Our target is sulfotransferase 1C2 from Araneoidea, the orb-weaving spiders and their relatives, and the sequence may cover just one domain. The site we are looking at is a beta strand together with the helices and loops around it.

Here is the target: MSEGVLPLPSEIPASQFVDGFQLPAMFPADSFRSVVQYKPRDDDVFIVTYPKCGTTWTQNIVLLIFRQGKPAESAIEFFSASPFLEITGAKAAETMPRPGACKVHLPFHLTPWSDKAKYIYVARNPKDCCVSYYHHMRNIPDHGFNGTFDQFFEIFLSGKIDYEDYFDHLMGWYEHR

And here is our starting design, a minibinder of 63 residues: MSKRIRVTSVTSDDPDVLHVDYQIIDEDGNERDVSLDIDFSAEGRKIILLLIDENGEVTQVVD

Every structure and outcome here is computed, and none is measured. We compare each mutant with the best design so far, which I call the parent.

## Mutant 1: position 43

We begin with p.Glu43Gly, in a binder loop where the glutamate has no lasting contact with the target. The mutant is predicted to bind much worse. Glycine makes no steady contact either, and the only gain is a backbone hydrogen bond from binder Asp63 to target Arg177. The contacts don't explain the loss, though glycine may make the loop too flexible.

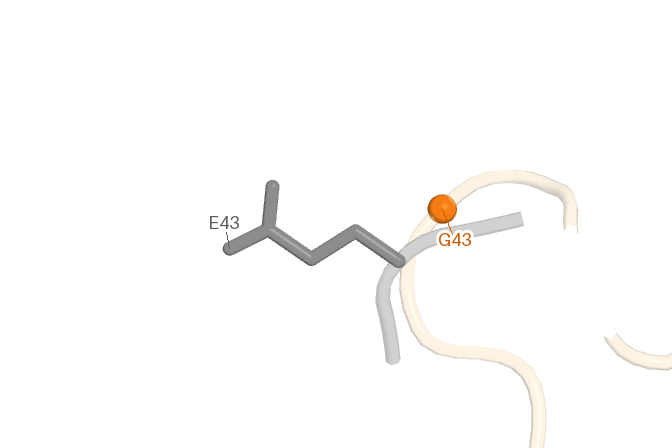
The change p.Glu43Gly, with the old residue gray and the new one orange; target residues, blue in other close-ups, are too distant to appear. Dashes in these pictures mark polar contacts in a single prediction; the text follows the consensus of the predictions, so the two can differ.

## Mutant 2: position 40

Nearby, p.Phe40Lys replaces a loop residue that rests against target Lys118, Tyr119 and Ile120. The modelled interaction gets far weaker, and the binder can no longer be placed reliably. Presumably lysine is a poor substitute for a nonpolar ring here, especially beside the target's positive Lys118.

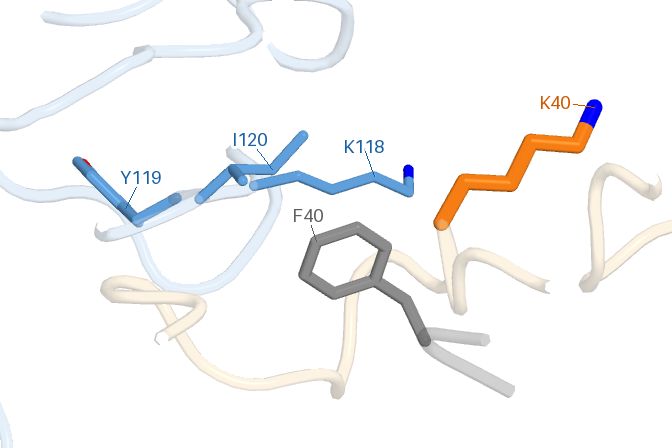
The p.Phe40Lys mutant laid onto the parent's pose, beside target Lys118, Tyr119 and Ile120.

## Mutant 3: position 50

Now we move to the binder's fourth strand, with p.Leu50Tyr. The leucine touches target Ile120 and Val122, while its backbone pairs with Tyr121 and Ala123. This change is predicted to be strongly deleterious. No dependable binding arrangement emerges; perhaps the larger, polar-tipped tyrosine cannot fit while the strands stay paired.

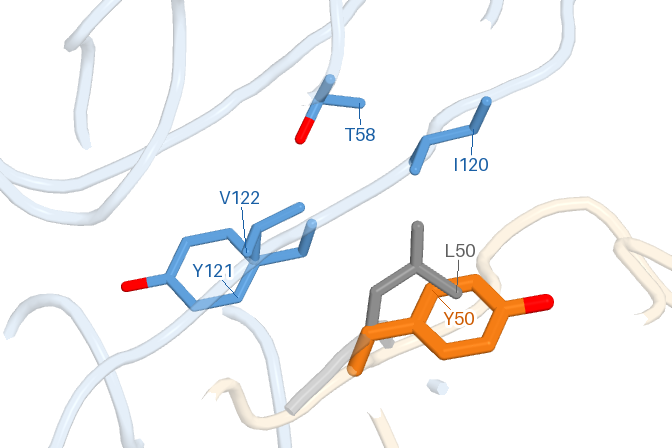
The change p.Leu50Tyr among target Thr58, Ile120, Tyr121 and Val122.

## Mutant 4: position 46

Just before that strand comes p.Lys46Leu. This loop lysine lies against target Trp113 and Asp115 and shares a backbone hydrogen bond with Tyr119. With leucine, the design is predicted to bind far worse. Its placement is too uncertain to read contacts from, but this loop may need a polar residue next to the target's aspartate.

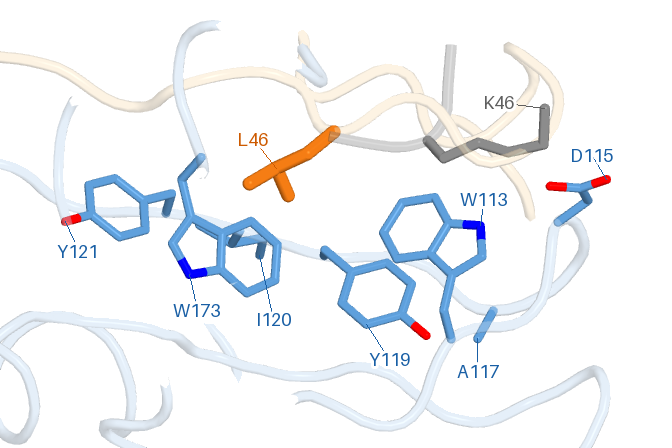
A view of p.Lys46Leu, with target residues including Trp113, Asp115 and Tyr119.

## Mutant 5: position 57

In the fifth strand, p.Glu57Trp replaces a glutamate that leans on target Trp57; the shared number is a coincidence. The change is predicted to be neutral, so the starting design remains the parent. The new tryptophan finds no steady partner. Elsewhere, binder Tyr22 reaches target Trp57 and binder Ile47 leaves target Phe108, shifts that may offset each other.

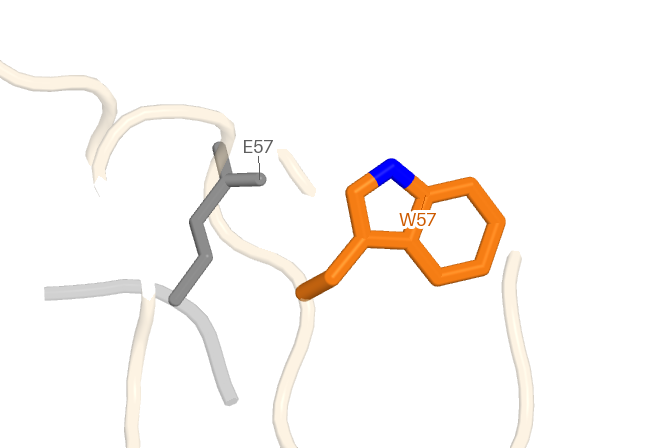
The change p.Glu57Trp, with the parent laid onto the new pose and no target residue near enough to draw.

## Mutant 6: position 5

Let's turn to the first strand and p.Ile5Phe. The isoleucine sits against Trp57 and Ile61 on a target helix. Here the modelled interaction gets stronger, and this mutant becomes the parent. Phenylalanine keeps those partners and adds target Leu64, while binder Tyr22 picks up target Trp57. The larger ring probably covers this hydrophobic surface more fully.

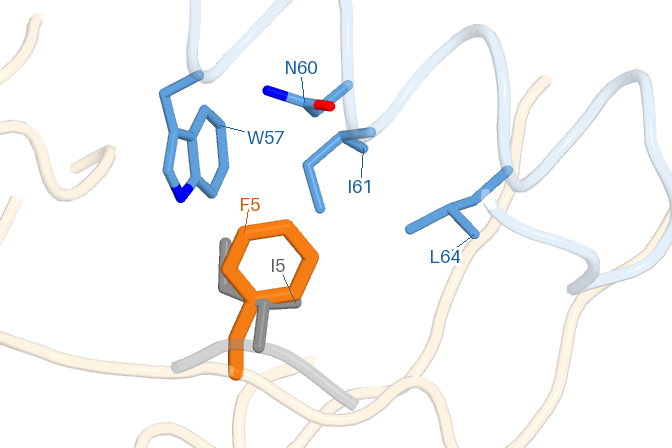
The change p.Ile5Phe beside target Trp57, Asn60, Ile61 and Leu64.

## Mutant 7: positions 52 and 54

Next is a pair, p.Ile52Thr + p.Glu54Leu. In the fourth strand, Ile52 contacts target Val122 and Arg124 and pairs its backbone with Ala123. In the following loop, Glu54 sits near target Asp128, another negative charge.

Together, the changes are predicted to be highly deleterious, and the complex has no reliable geometry. Losing the isoleucine's nonpolar bulk may outweigh any relief from charge repulsion, but we cannot separate the two effects.

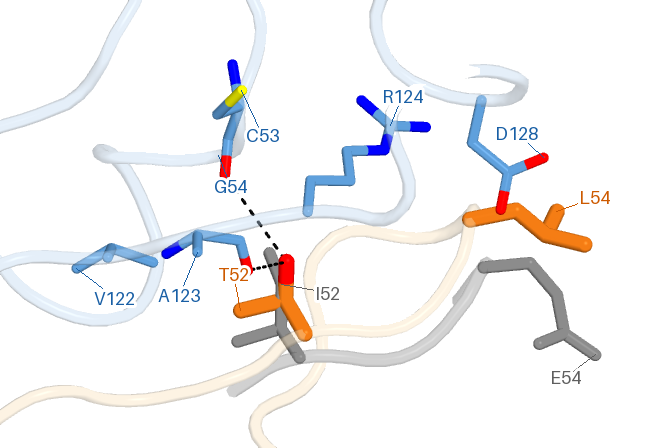
The pair p.Ile52Thr + p.Glu54Leu, with target residues including Val122, Ala123, Arg124 and Asp128.

## Mutant 8: positions 20 and 47

Consider p.Val20Ala + p.Ile47Gln. The valine, in the second strand, touches target Ile65. The isoleucine, in the fourth, nestles among target Phe108, Trp113, Trp173, His176 and Arg177. This mutant is predicted to bind worse.

Alanine still reaches Ile65. Glutamine lies against target Tyr119, Trp173 and Arg177 and hydrogen-bonds to the backbone of Trp173 and His176, but gives up Phe108 and Trp113. Those polar bonds may not repay the lost packing against aromatic rings, although the smaller residue at 20 could also contribute.

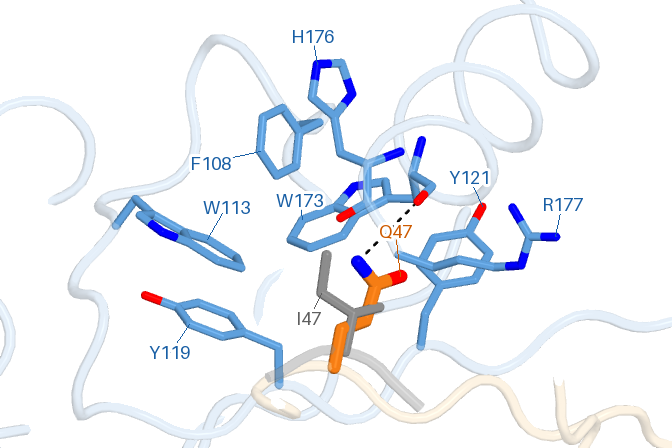
The change p.Ile47Gln, with target residues including Phe108, Trp113, Trp173 and His176.

## Mutant 9: positions 18 and 46

Now take p.Leu18Tyr + p.Lys46Ser. The second-strand leucine contacts target Ile65 and Phe66. The lysine rests on target Trp113 and Asp115, with hydrogen bonds to the backbone of Asp115 and Tyr119. The pair is predicted to be beneficial, and we carry both changes forward.

Tyrosine retains only Ile65, while serine keeps Trp113 and the hydrogen bonds. Along the first strand, binder Val7 gains target Asn60 and Ile61, and binder Val10 also reaches Ile61, which Phe5 leaves. A small polar residue at 46 may let the binder settle differently, but this mutant alone cannot assign the credit.

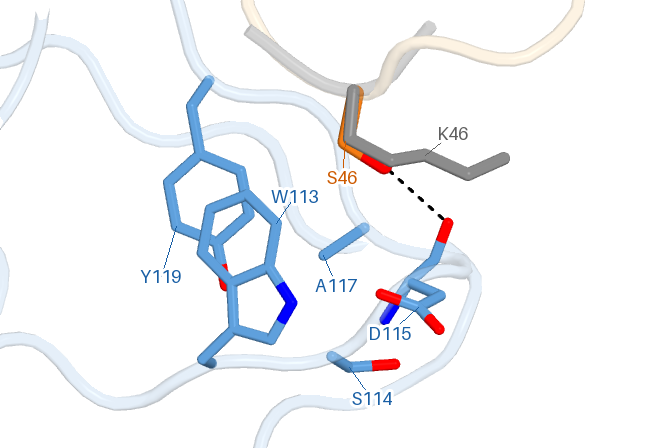
The change p.Lys46Ser near target Trp113, Ser114, Asp115, Ala117 and Tyr119.

## Mutant 10: position 1

At the binder's amino terminus, p.Met1Asn replaces a methionine that only grazes target His135. The modelled interaction is essentially unchanged, and we keep the parent. Asparagine makes no persistent contact, which suggests that this end contributes little.

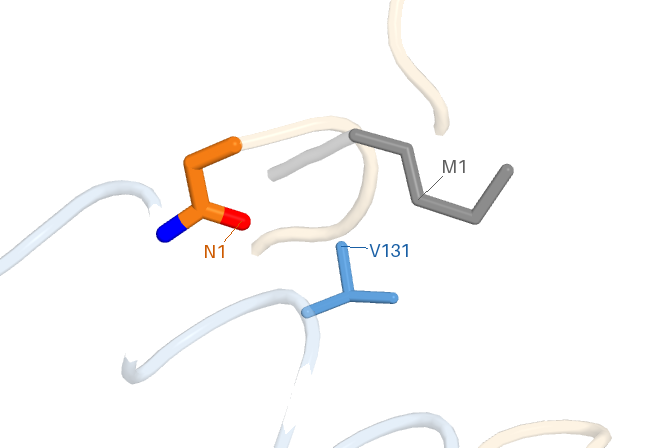
The change p.Met1Asn, with target Val131.

## Mutant 11: positions 7 and 50

With p.Val7Leu + p.Leu50Val, one strand residue grows and another shrinks. Binder Val7 touches target Trp57, Asn60, Ile61 and Leu64, and binder Leu50 covers target Ile120 and Val122. The result is predicted to bind much worse.

The new leucine touches only Leu64, and the new valine keeps its backbone pairing and Val122 but loses Ile120. Either could be responsible. Taken with the earlier tyrosine, this is consistent with position 50 needing something about the size of leucine.

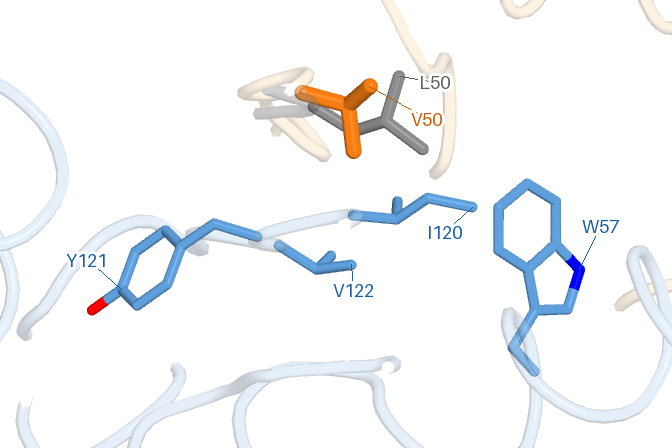
The change p.Leu50Val among target Trp57, Ile120, Tyr121 and Val122.

## Mutant 12: position 20

Back in the second strand, p.Val20His replaces a valine that now rests on target Ile61. The modelled interaction gets much weaker. Histidine touches target Ile61 and Ile65, but the binder shifts: its Val7 and Val10 come away from Ile61, even as contacts form elsewhere. A bulkier, polar ring probably fits poorly against this hydrophobic helix.

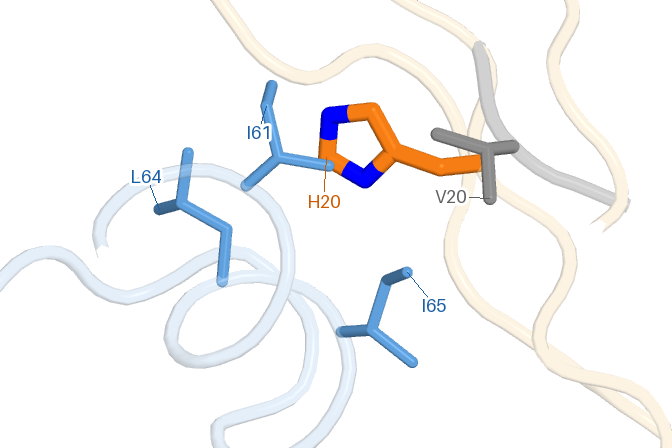
The change p.Val20His, with the parent laid onto the new pose, beside target Ile61, Leu64 and Ile65.

## Mutant 13: position 46

The change p.Ser46Lys restores the original lysine while keeping binder Tyr18. The serine touches target Trp113 and hydrogen-bonds to the backbone of Asp115 and Tyr119. Going back is predicted to be deleterious, so serine stays.

Lysine lies against Asp115 without that hydrogen bond, and the contacts that binder Val7 and Val10 gained in mutant 9 disappear. This isolates a contribution from serine. Recalling leucine as well, we can infer a preference for something small and polar.

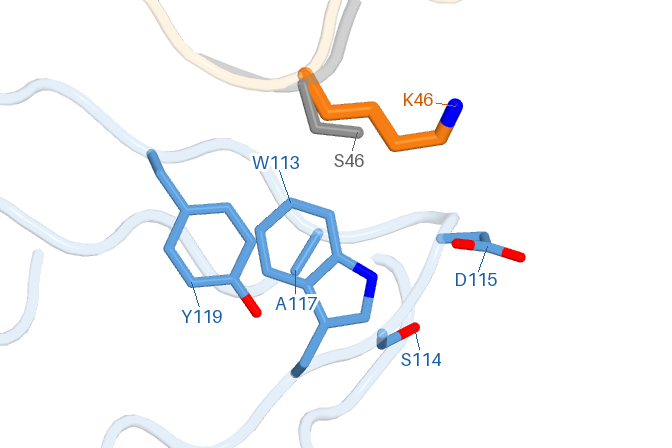
The change p.Ser46Lys, with target residues including Trp113, Asp115 and Tyr119.

## Mutant 14: position 48

In the fourth strand, p.Ile48Val removes a single carbon. The isoleucine touches target Ile120, and its backbone pairs with Tyr119 and Tyr121. This mutant is predicted to bind better and becomes the parent.

Valine keeps the pairing but no longer touches Ile120. Binder Ile38 now takes up that contact, while target Lys118 gains packing from binder Phe40 and a salt bridge with binder Asp16. Trimming one side chain may let its neighbours move closer.

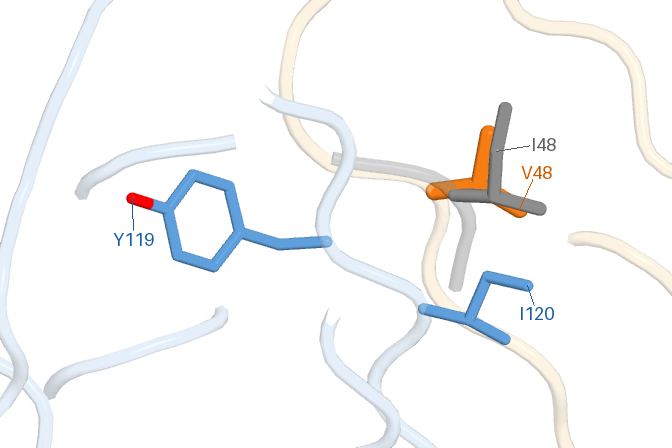
The change p.Ile48Val beside target Tyr119 and Ile120.

## Mutant 15: positions 5 and 49

In p.Phe5Leu + p.Leu49Phe, the first strand loses a ring and the fourth gains one. Binder Phe5 now touches target Trp57, and binder Leu49 touches target Tyr121 and Tyr174. The combination is predicted to be neutral, and neither change is kept.

Leucine retains Trp57, while the new phenylalanine adds target Ala123, Leu170 and Trp173. Binder Leu36, however, loses target Trp57. A gain at 49 may cancel a loss at 5, or both changes may matter little.

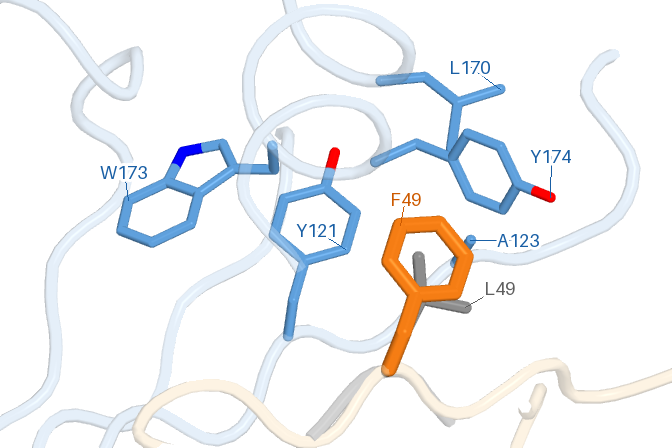
The change p.Leu49Phe among target Tyr121, Ala123, Leu170, Trp173 and Tyr174.

## Mutant 16: position 22

With p.Tyr22Trp, we enlarge a second-strand ring that lies against target Trp57. The modelled interaction gets weaker. The new tryptophan still meets that residue, but binder Leu36 no longer does, so the larger ring may be crowding out a neighbour.

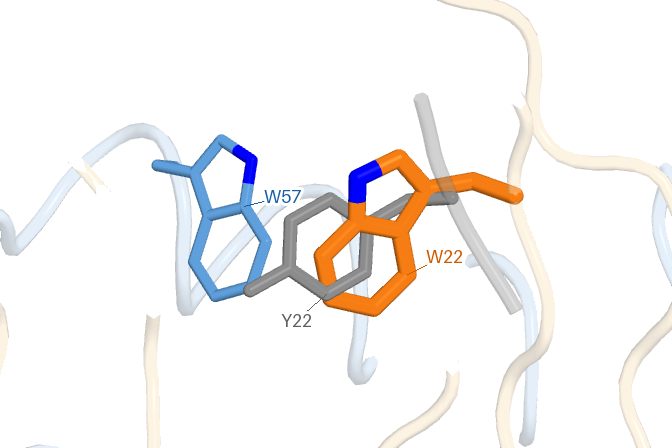
The change p.Tyr22Trp beside target Trp57.

## The design and its interface

The best design overall is mutant 14, carrying p.Ile5Phe + p.Leu18Tyr + p.Lys46Ser + p.Ile48Val. It is predicted to bind far better than the starting design, and its interface is modelled with confidence.

Here is its sequence: MSKRFRVTSVTSDDPDVYHVDYQIIDEDGNERDVSLDIDFSAEGRSIVLLLIDENGEVTQVVD

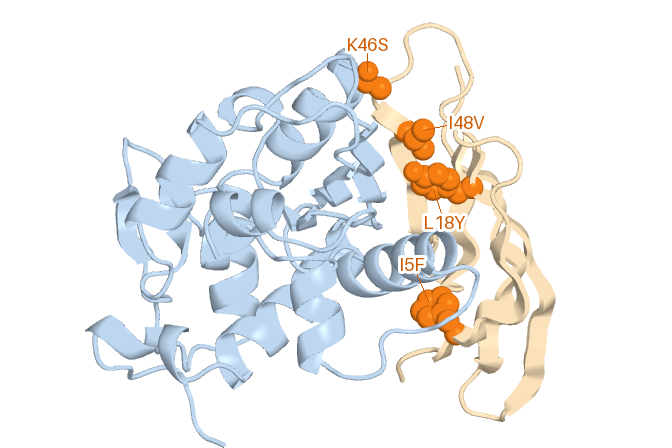
The whole final complex, with the target pale blue, the binder pale orange and the side chains that differ from the start as orange spheres.

So what does this target want? The predictions favor a binder strand that pairs with the target's own, using the backbone of positions 46, 48, 50 and 52 against target Tyr119, Tyr121 and Ala123. Along it, they favor a small polar serine at 46, a compact valine at 48 and leucine at 50. Isoleucines at 47 and 52 also seem suitable, though that evidence comes from paired changes. Nearby, binder Phe40 covers target Lys118 through Ile120, and binder Asp16 and Asp63 form salt bridges with target Lys118 and Arg177.

Against the target helix bearing Trp57, Ile61, Leu64 and Ile65, the predictions favor a closely fitted hydrophobic face, with phenylalanine at 5, valines at 7 and 20, and tyrosine at 22. Binder Tyr18 belongs to this face too, although its own contribution is never isolated.

What they disfavor is glycine at 43, lysine at 40, leucine or lysine at 46, and bulkier rings at 20, 22 and 50. For predicted binding at this site, how a side chain fits among its neighbours seems to matter more than how much of the target it touches.